This site on a bacterial VOC family protein poses a mixed chemical problem: aromatic and aliphatic side chains on its strands lie among acidic residues and loops carrying both charges. A nanobody must cover the greasy patches while accommodating the polar groups around them. Structures and outcomes here are all computed, with no measured affinity behind them.

Target: MLKLDHFGFVTKDLEKCVRFYEACLAPLGLKLTERGDGFALFGTDPKSPFLWVGTLRPETWTDQHGPGRSPLHMAFSTTDRAEVDAFHQRGLAAGGRDNGAPGPRVGAYKYYAAFLLDPDGNNIEACVREM

Starting nanobody: QVQLQESGGGLVQAGGSLRLSCATSTHSLSTYTMAWFRQAPGKEREFVAVLLRGFRAGDYANSVKNRFTISRDNAKNTVYLQMNSLKPEDTAVYYCAAKEAIYGVFRPEFYDNWGQGTQVTVSS

The predicted pose of the binder on its target:
């Protein structure tokens, strides 16, 4: 089964970014597994990295690239409304900005979701599909 | 499979400088995350510096920050550790290590490819 194995992005402020993600991802079962001065990794354990965030400049970047210049949207799925609620509450407490309170949503399918802006302006979502 | 060889160790007085080299003839180091570790007598191997594949700036242990610099010269297929303002506490065998991933980089048990080590001795 194909799935996203891991993801990464560059941040303007690693300390703020780590504080935010450590808080909001803990209810979803992800934790800080590795931290240097220039990057951090989140995963379920040290051998299962999922999210890389850092301030190190990739060699492939040109002068058209920069942290936060193309804000991304990333959604974490779960089967539990309480985890969505905790994601949002803890993320707000850790420097995130509200971008949609936990609640039922209707689109191509019914789901329950919450949205936060991270320190770089990325739109981060936790959601559970309700079918 | 990567056969790493360190060089450049020696005896130096406190406050001095040394540059360690790590090279191989078997692989291109440009596609590897490269790290330096050190081991003092009676202690476990400890992280010193790492240069992630795909990046030009390194990450460092707090004890060596602003004194040591890791760098890579792709034309010479060599990784360097420039050690300035050396202290007696820097005395150790220094090891070069390599891996292809950009994670699991601070812990020696996550590296499979090691050099034989080079001794650095800093006298007071």
């Amino acid at each position: 089964m194909l799935k996203l194995d891991h993801f990464g992005f560059v941040t303007k402020d690693l300390e703020k970014c780590v504080r935010f993600y450590e808080a909001c991802l803990a209810p979803l079962g992800l934790k800080l597994t590795e931290r240097g001065d220039g990057f951090a990794l989140f995963g379920t354990d040290p051998k299962s990295p999922f999210l890389w965030v850092g301030t190190l400049r990739p060699e492939t970047w040109t002068d058209q690239h920069g942290p936060g210049r193309s804000p991304l949207h990333m959604a974490f799925s779960t089967t539990d409304r309480a985890e969505v609620d905790a994601f949002h509450q803890r993320g707000l407490a850790a420097g995130g900005r509200d971008n949609g309170a936990p609640g039922p949503r209707v689109g191509a399918y019914k789901y329950y979701a919450a949205f936060l802006l991270d320190p770089d302006g990325n739109n981060i979502e936790a959601c559970v599909r309700e079918m | 499979q990567v056969q790493l060889q360190e060089s450049g160790g020696g005896l130096v007085q406190a406050g001095g400088s040394l540059r360690l080299s790590c090279a191989t003839s078997t692989h291109s180091l440009s596609t590897y995350t490269m790290a330096w570790f050190r081991q003092a007598p009676g202690k476990e191997r400890e992280f010193v510096a790492v240069l992630l594949r795909g990046f030009r700036a390194g990450d460092y242990a707090n004890s060596v920050k602003n004194r040591f610099t890791i760098s890579r010269d792709n034309a010479k297929n060599t990784v360097y550790l420039q050690m300035n303002s050396l202290k007696p506490e820097d005395t150790a065998v220094y090891y070069c290590a390599a891996k292809e991933a950009i994670y699991g980089v601070f812990r020696p048990e996550f590296y499979d490819n090691w050099g034989q080590g080079t001794q650095v001795t800093v006298s007071s």

Numbering is sequential along each chain, not an antibody scheme. Edits are always to the binder, and each mutant is compared with the baseline, the best design so far. Initially, CDR2 lies against the target's F39, W52 and L56 to E59, while CDR3 meets its E34, L41 and the loop around K47.

## Mutant 1

With D to N at position 59 in CDR2 and Y to D at 103 in CDR3, the nanobody is predicted to bind more weakly. N59 removes a like-charge approach to target D37, but loses packing on G36 and F39 and the hydrogen bond to G38's backbone. Binder D103 keeps target P49 but loses L41. The lost contacts may outweigh the electrostatic relief.

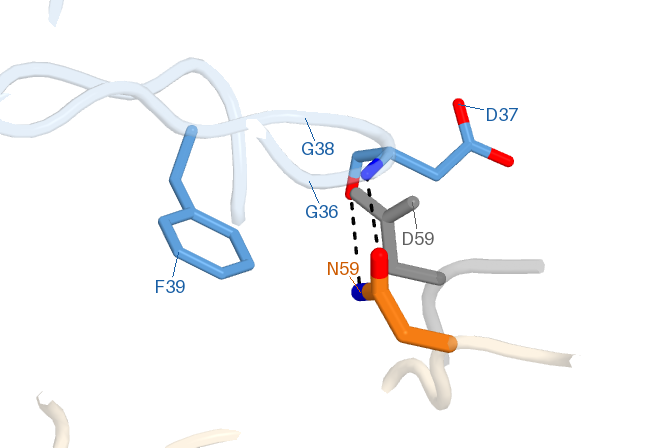
D to N at 59 beside target G36 to F39, with the old side chain gray, the new orange and the target blue. Throughout, dashed lines are the polar contacts of just the one model drawn; the text goes by what most predictions agree on, which may be fewer bonds.

## Mutant 2

Y to R at position 103 and G to D at 104 give tighter predicted binding. Where tyrosine rested on target L41 and P49, arginine hydrogen-bonds to the backbone of P46 and S48 and packs against K47 and F50. Binder D104 keeps a backbone hydrogen bond to target E34 but brings like charges together. Arginine, whose donors suit loop carbonyls, seems the likelier contributor. Both edits enter the baseline.

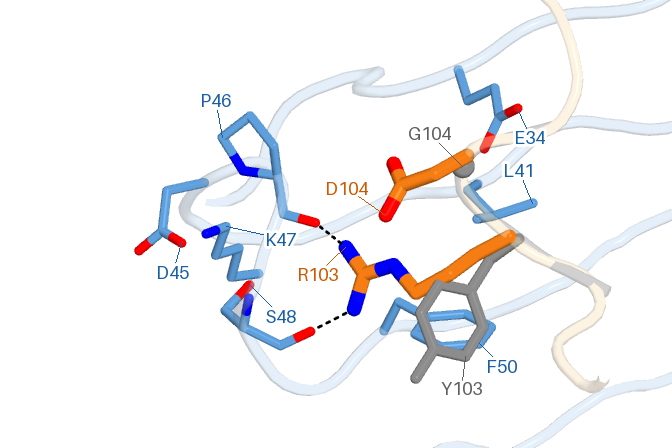
Y to R at 103 and G to D at 104, with target E34, L41, P46 to S48 and F50.

## Mutant 3

R to E at position 56 in CDR2, with R to S at 103, is predicted to bind far more weakly. No reliable pose emerges. Glutamate could repel target E59, which binder R56 lay against, and serine is probably too short to reach the P46 loop.

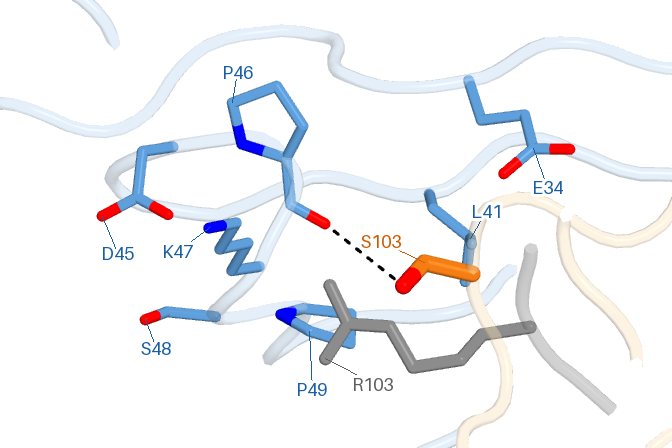
R to S at 103, with target E34, L41 and D45 to P49.

## Mutant 4

Predicted binding is much weaker with F to N at position 55 in CDR2 and R to Y at 103. The baseline phenylalanine nestles against target W52, L56, R57 and P58, a surface that small, polar asparagine would cover poorly. With the pose uncertain, neither edit can be singled out.

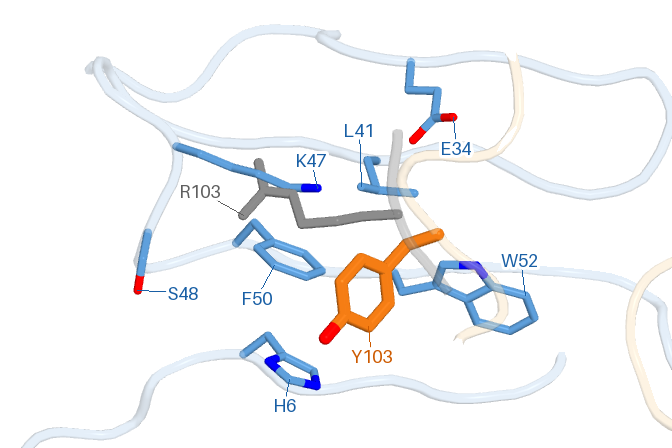
R to Y at 103, with target H6, L41, K47, F50 and W52.

## Mutant 5

F to R at position 55, again with R to Y at 103, is also predicted to bind far more weakly. Binder R55 still touches target W52, L56 and P58 and gains a hydrogen bond to L56's backbone, but loses R57. Binder Y103 rests only on target P49, forfeiting the loop hydrogen bonds. The new bond apparently cannot compensate.

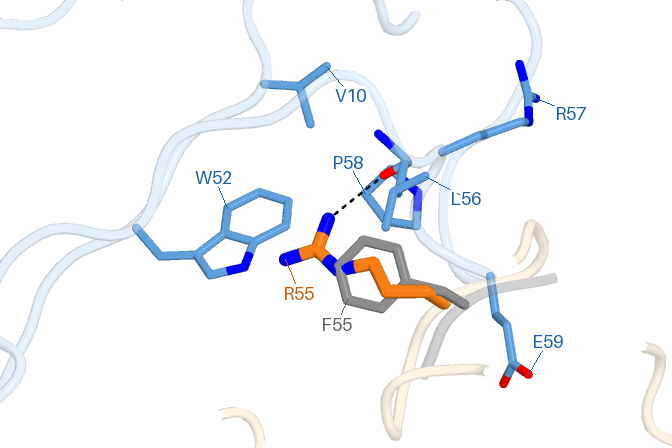
F to R at 55, with target W52 and L56 to E59.

## Mutant 6

F to E at position 55 and R to E at 103 greatly weaken predicted binding, leaving no dependable pose. One carboxylate replaces a ring on a largely hydrophobic patch; the other cannot donate hydrogen bonds to backbone carbonyls. Either could be costly.

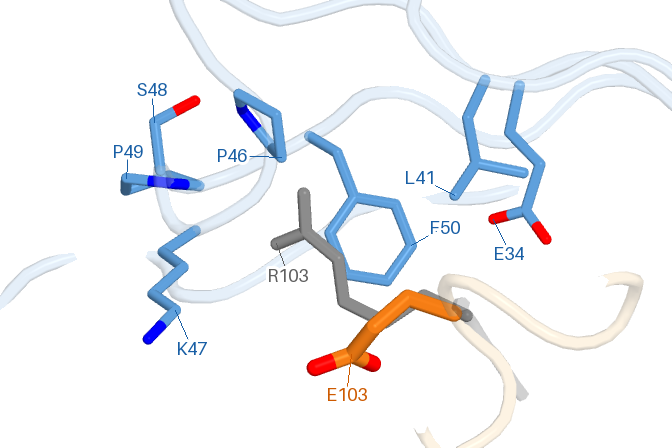
R to E at 103, overlaid on the baseline pose, with target L41 and P46 to F50.

## Mutant 7

This mutant combines L to P at position 52 and A to D at 57, both in CDR2, with V to A at 105, and is predicted to bind more tightly. Alanine at 57 only grazed target L56; aspartate packs there and engages target R57 through a salt bridge and a hydrogen bond to its backbone. Binder P52 trades target F39 and W52 for L56, while A105 keeps the backbone bond to E34.

Binder R56 also shifts its packing from target E59 to R57 and bonds to the backbone of P58 and W61. The charge pair is an attractive explanation, though not isolated. All three edits are carried forward.

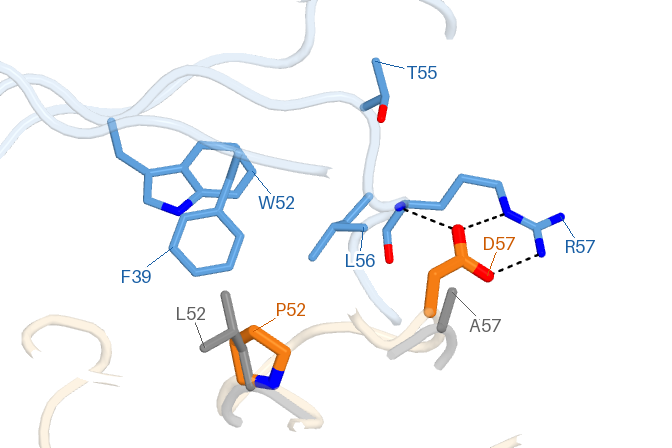
A to D at 57 and L to P at 52, with target F39, W52, L56 and R57.

## Mutant 8

G to R at position 58 in CDR2, with R to Y at 103, makes predicted binding far weaker, and the placement is uncertain. Glycine barely brushed target L56, so arginine might crowd the loop, but losing binder R103's hydrogen bonds could suffice.

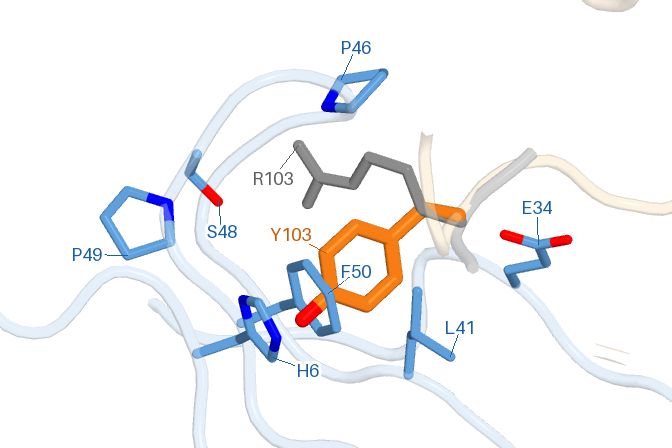
R to Y at 103, overlaid on the baseline pose, with target L41, P46, S48 and F50.

## Mutant 9

After D to N at position 104 and A to V at 105, the design is predicted to bind more tightly. Both positions keep their backbone bonds to target E34, and the neutral amide removes a negative charge beside it, plausibly easing repulsion. The restored valine shows no new contact. This becomes the baseline.

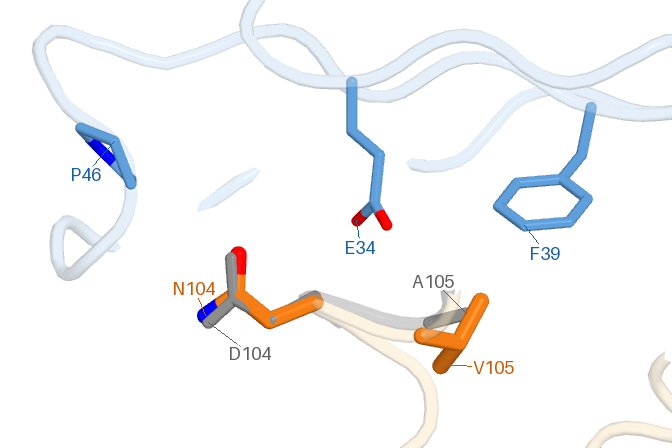
D to N at 104 and A to V at 105, with target E34, F39 and P46.

## Mutant 10

D to W at position 59 and F to W at 106 in CDR3 are predicted to weaken binding sharply. Both original residues fit against target G36 and F39, with binder F106 also covering E34 and R35. Two indoles may overfill that space, though no trustworthy pose confirms it.

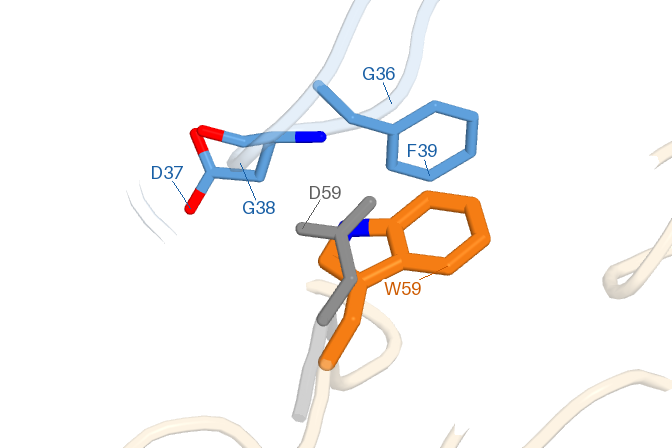
D to W at 59, with target G36 to F39.

## Mutant 11

With P to Y at position 52 and F to I at 55, predicted binding is much weaker and the pose unresolved. Tyrosine adds bulk where proline met target L56, and branched isoleucine may not reproduce a flat ring's fit against target W52 and P58.

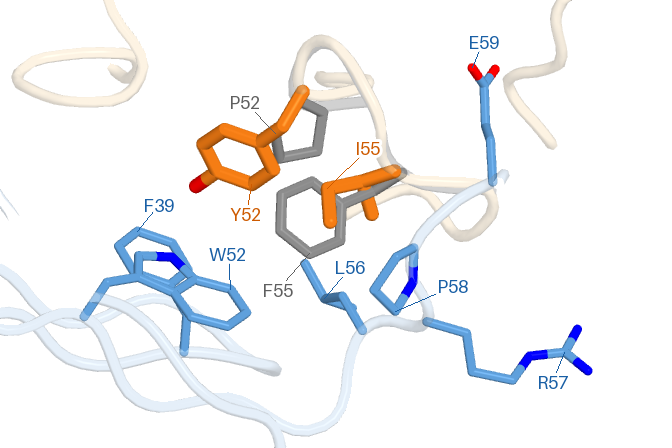
F to I at 55 and P to Y at 52, with target F39, W52 and L56 to E59.

## Mutant 12

R to K at position 56 and I to F at 102 in CDR3 leave predicted binding essentially unchanged. Lysine retains hydrogen bonds to the backbone of target R57 and W61, but merely packs on P58 and E59, where arginine bonded. Binder F102 adds target H6 and W52 to its F50 contact. The edits may offset each other or both be neutral, and neither is kept.

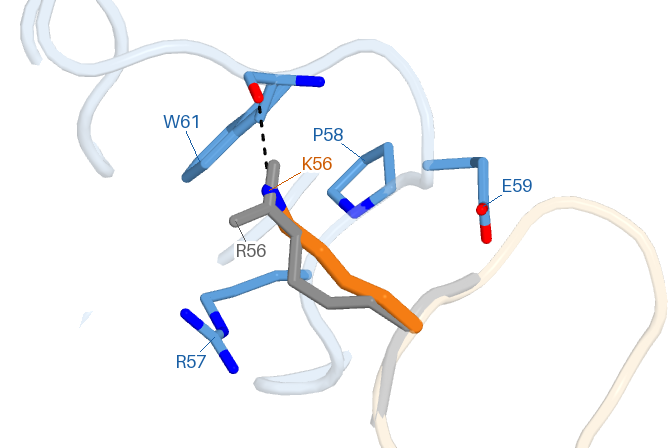
R to K at 56, with target R57, P58, E59 and W61.

## Mutant 13

Together, F to R at position 55, G to P at 58 and N to G at 104 are predicted to bind far more weakly. The ring against target W52 is gone, proline restricts CDR2, and glycine may loosen CDR3 beside target E34. Without a credible pose, these remain guesses.

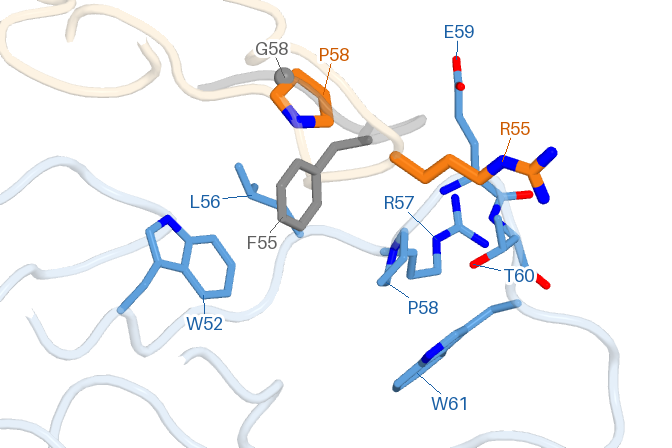
F to R at 55 and G to P at 58, overlaid on the baseline pose, with target W52 and L56 to W61.

## Mutant 14

Much weaker binding is predicted for R to H at position 56 with G to N at 58, and no convincing pose results. Histidine lacks the reach of arginine or lysine toward target W61's backbone, while asparagine adds a side chain near target L56.

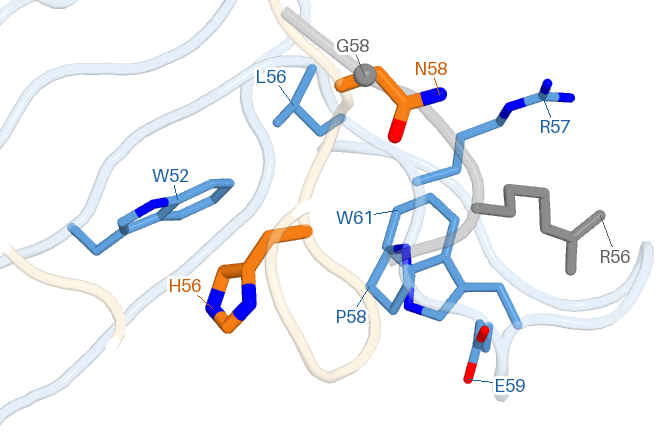
R to H at 56 and G to N at 58, overlaid on the baseline pose, with target L56 to E59 and W61.

## Mutant 15

R to Y at position 103 and N to G at 104 restore the starting pair, and the result is predicted to bind far more weakly. Tyrosine abandons the target's P46 loop for H6, G8 and W52. Binder G104 loses its bond to target E34, though F106 gains one. Binder I102 leaves target F50, and R56 loses its bond to P58. The pair therefore seems to hold CDR3 in place.

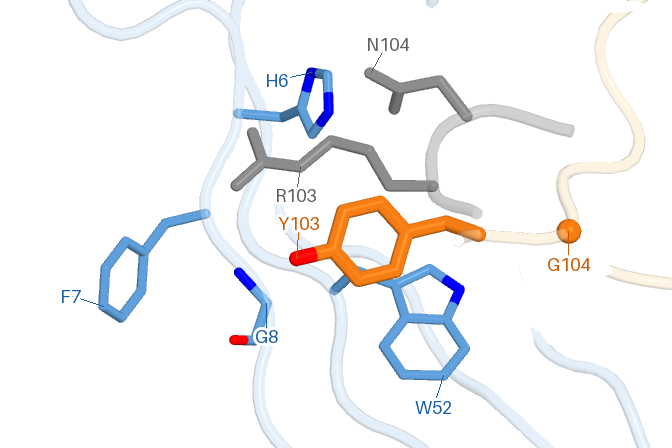
R to Y at 103 and N to G at 104, with the old binder overlaid on the new pose near target H6, F7, G8 and W52.

## Mutant 16

F to W at position 55, D to Y at 59 and N to A at 104 bring a large drop in predicted binding. The larger rings may fit poorly against target W52 and the D37 turn, but an uncertain pose leaves the cause open.

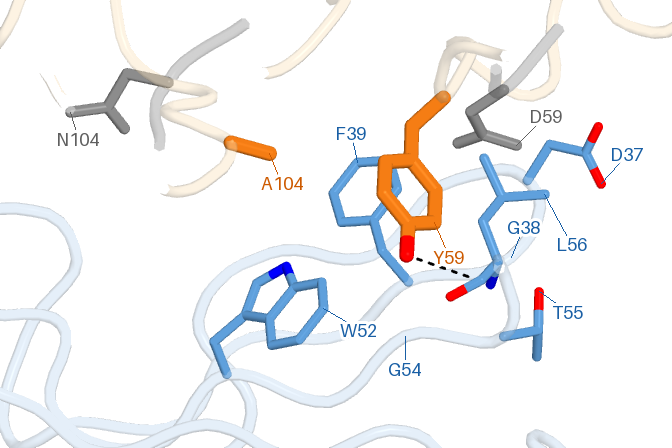
D to Y at 59 and N to A at 104, with target D37 to F39, W52 and L56.

## Mutant 17

With D to G at position 59 and R to K at 103, the nanobody is predicted to bind much more weakly. Glycine scarcely reaches target D37, giving up aspartate's hydrogen bonds and packing. Lysine keeps target P46 and F50 but loses K47 and S48, suggesting that charge alone cannot replace a guanidinium. New contacts from binder Y60 to target D37 and binder V105 to target F39 do not rescue it.

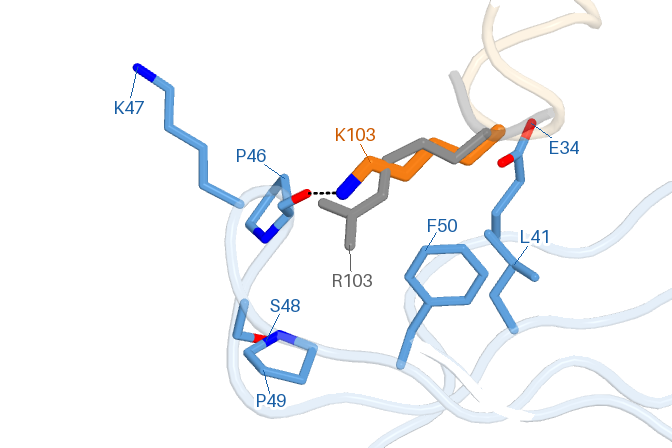
R to K at 103, with target L41 and P46 to F50.

## Mutant 18

G to P at position 54 in CDR2 and D to F at 57 make predicted binding far weaker, with no secure pose. Proline has no amide hydrogen and could disrupt glycine's backbone bond with target E59; phenylalanine cannot form the salt bridge with target R57.

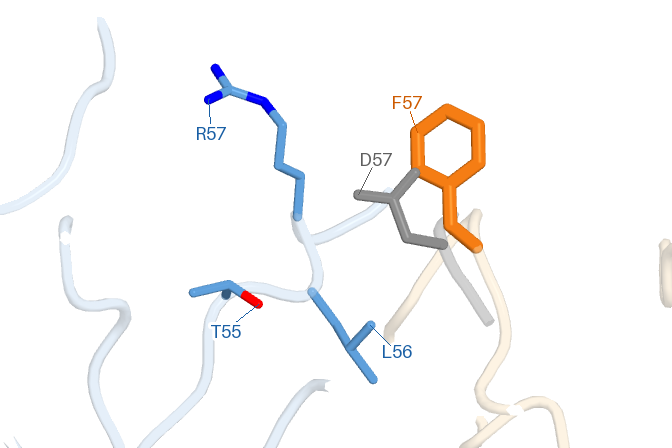
D to F at 57, with target T55, L56 and R57.

## What this target wants

The best design is mutant 9, with a confidently modelled interface and far tighter predicted binding than the start. It differs from the start by P52, D57, R103 and N104.

Final nanobody: QVQLQESGGGLVQAGGSLRLSCATSTHSLSTYTMAWFRQAPGKEREFVAVLPRGFRDGDYANSVKNRFTISRDNAKNTVYLQMNSLKPEDTAVYYCAAKEAIRNVFRPEFYDNWGQGTQVTVSS

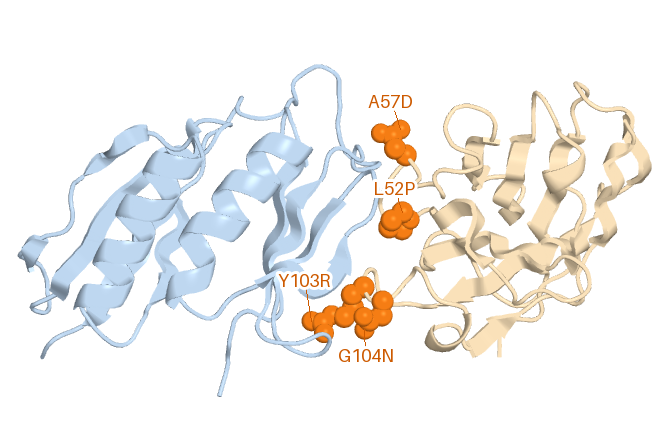
The final complex, target pale blue and binder pale orange, with side chains that differ from the start as orange spheres.

Since edits always came in groups, individual preferences are inferences. In CDR2, the predictions favor phenylalanine at 55 against target W52 and P58, a long donor at 56 reaching W61's backbone, and aspartate at 57 opposite target R57. They also favor compact proline at 52, glycines at 54 and 58, and aspartate at 59, whose hydrogen bonds seem worth its proximity to target D37. The unedited framework residues K65 and R72 form salt bridges with target D37 and E59, respectively.

In CDR3, they favor arginine at 103 for the target's P46 to S48 backbone, neutral asparagine at 104 and valine at 105 presenting their backbones to target E34, and phenylalanine at 106 against target F39. They argue against replacing binder F55 or R103, adding bulk at 58 or 59, or putting an acid at 104.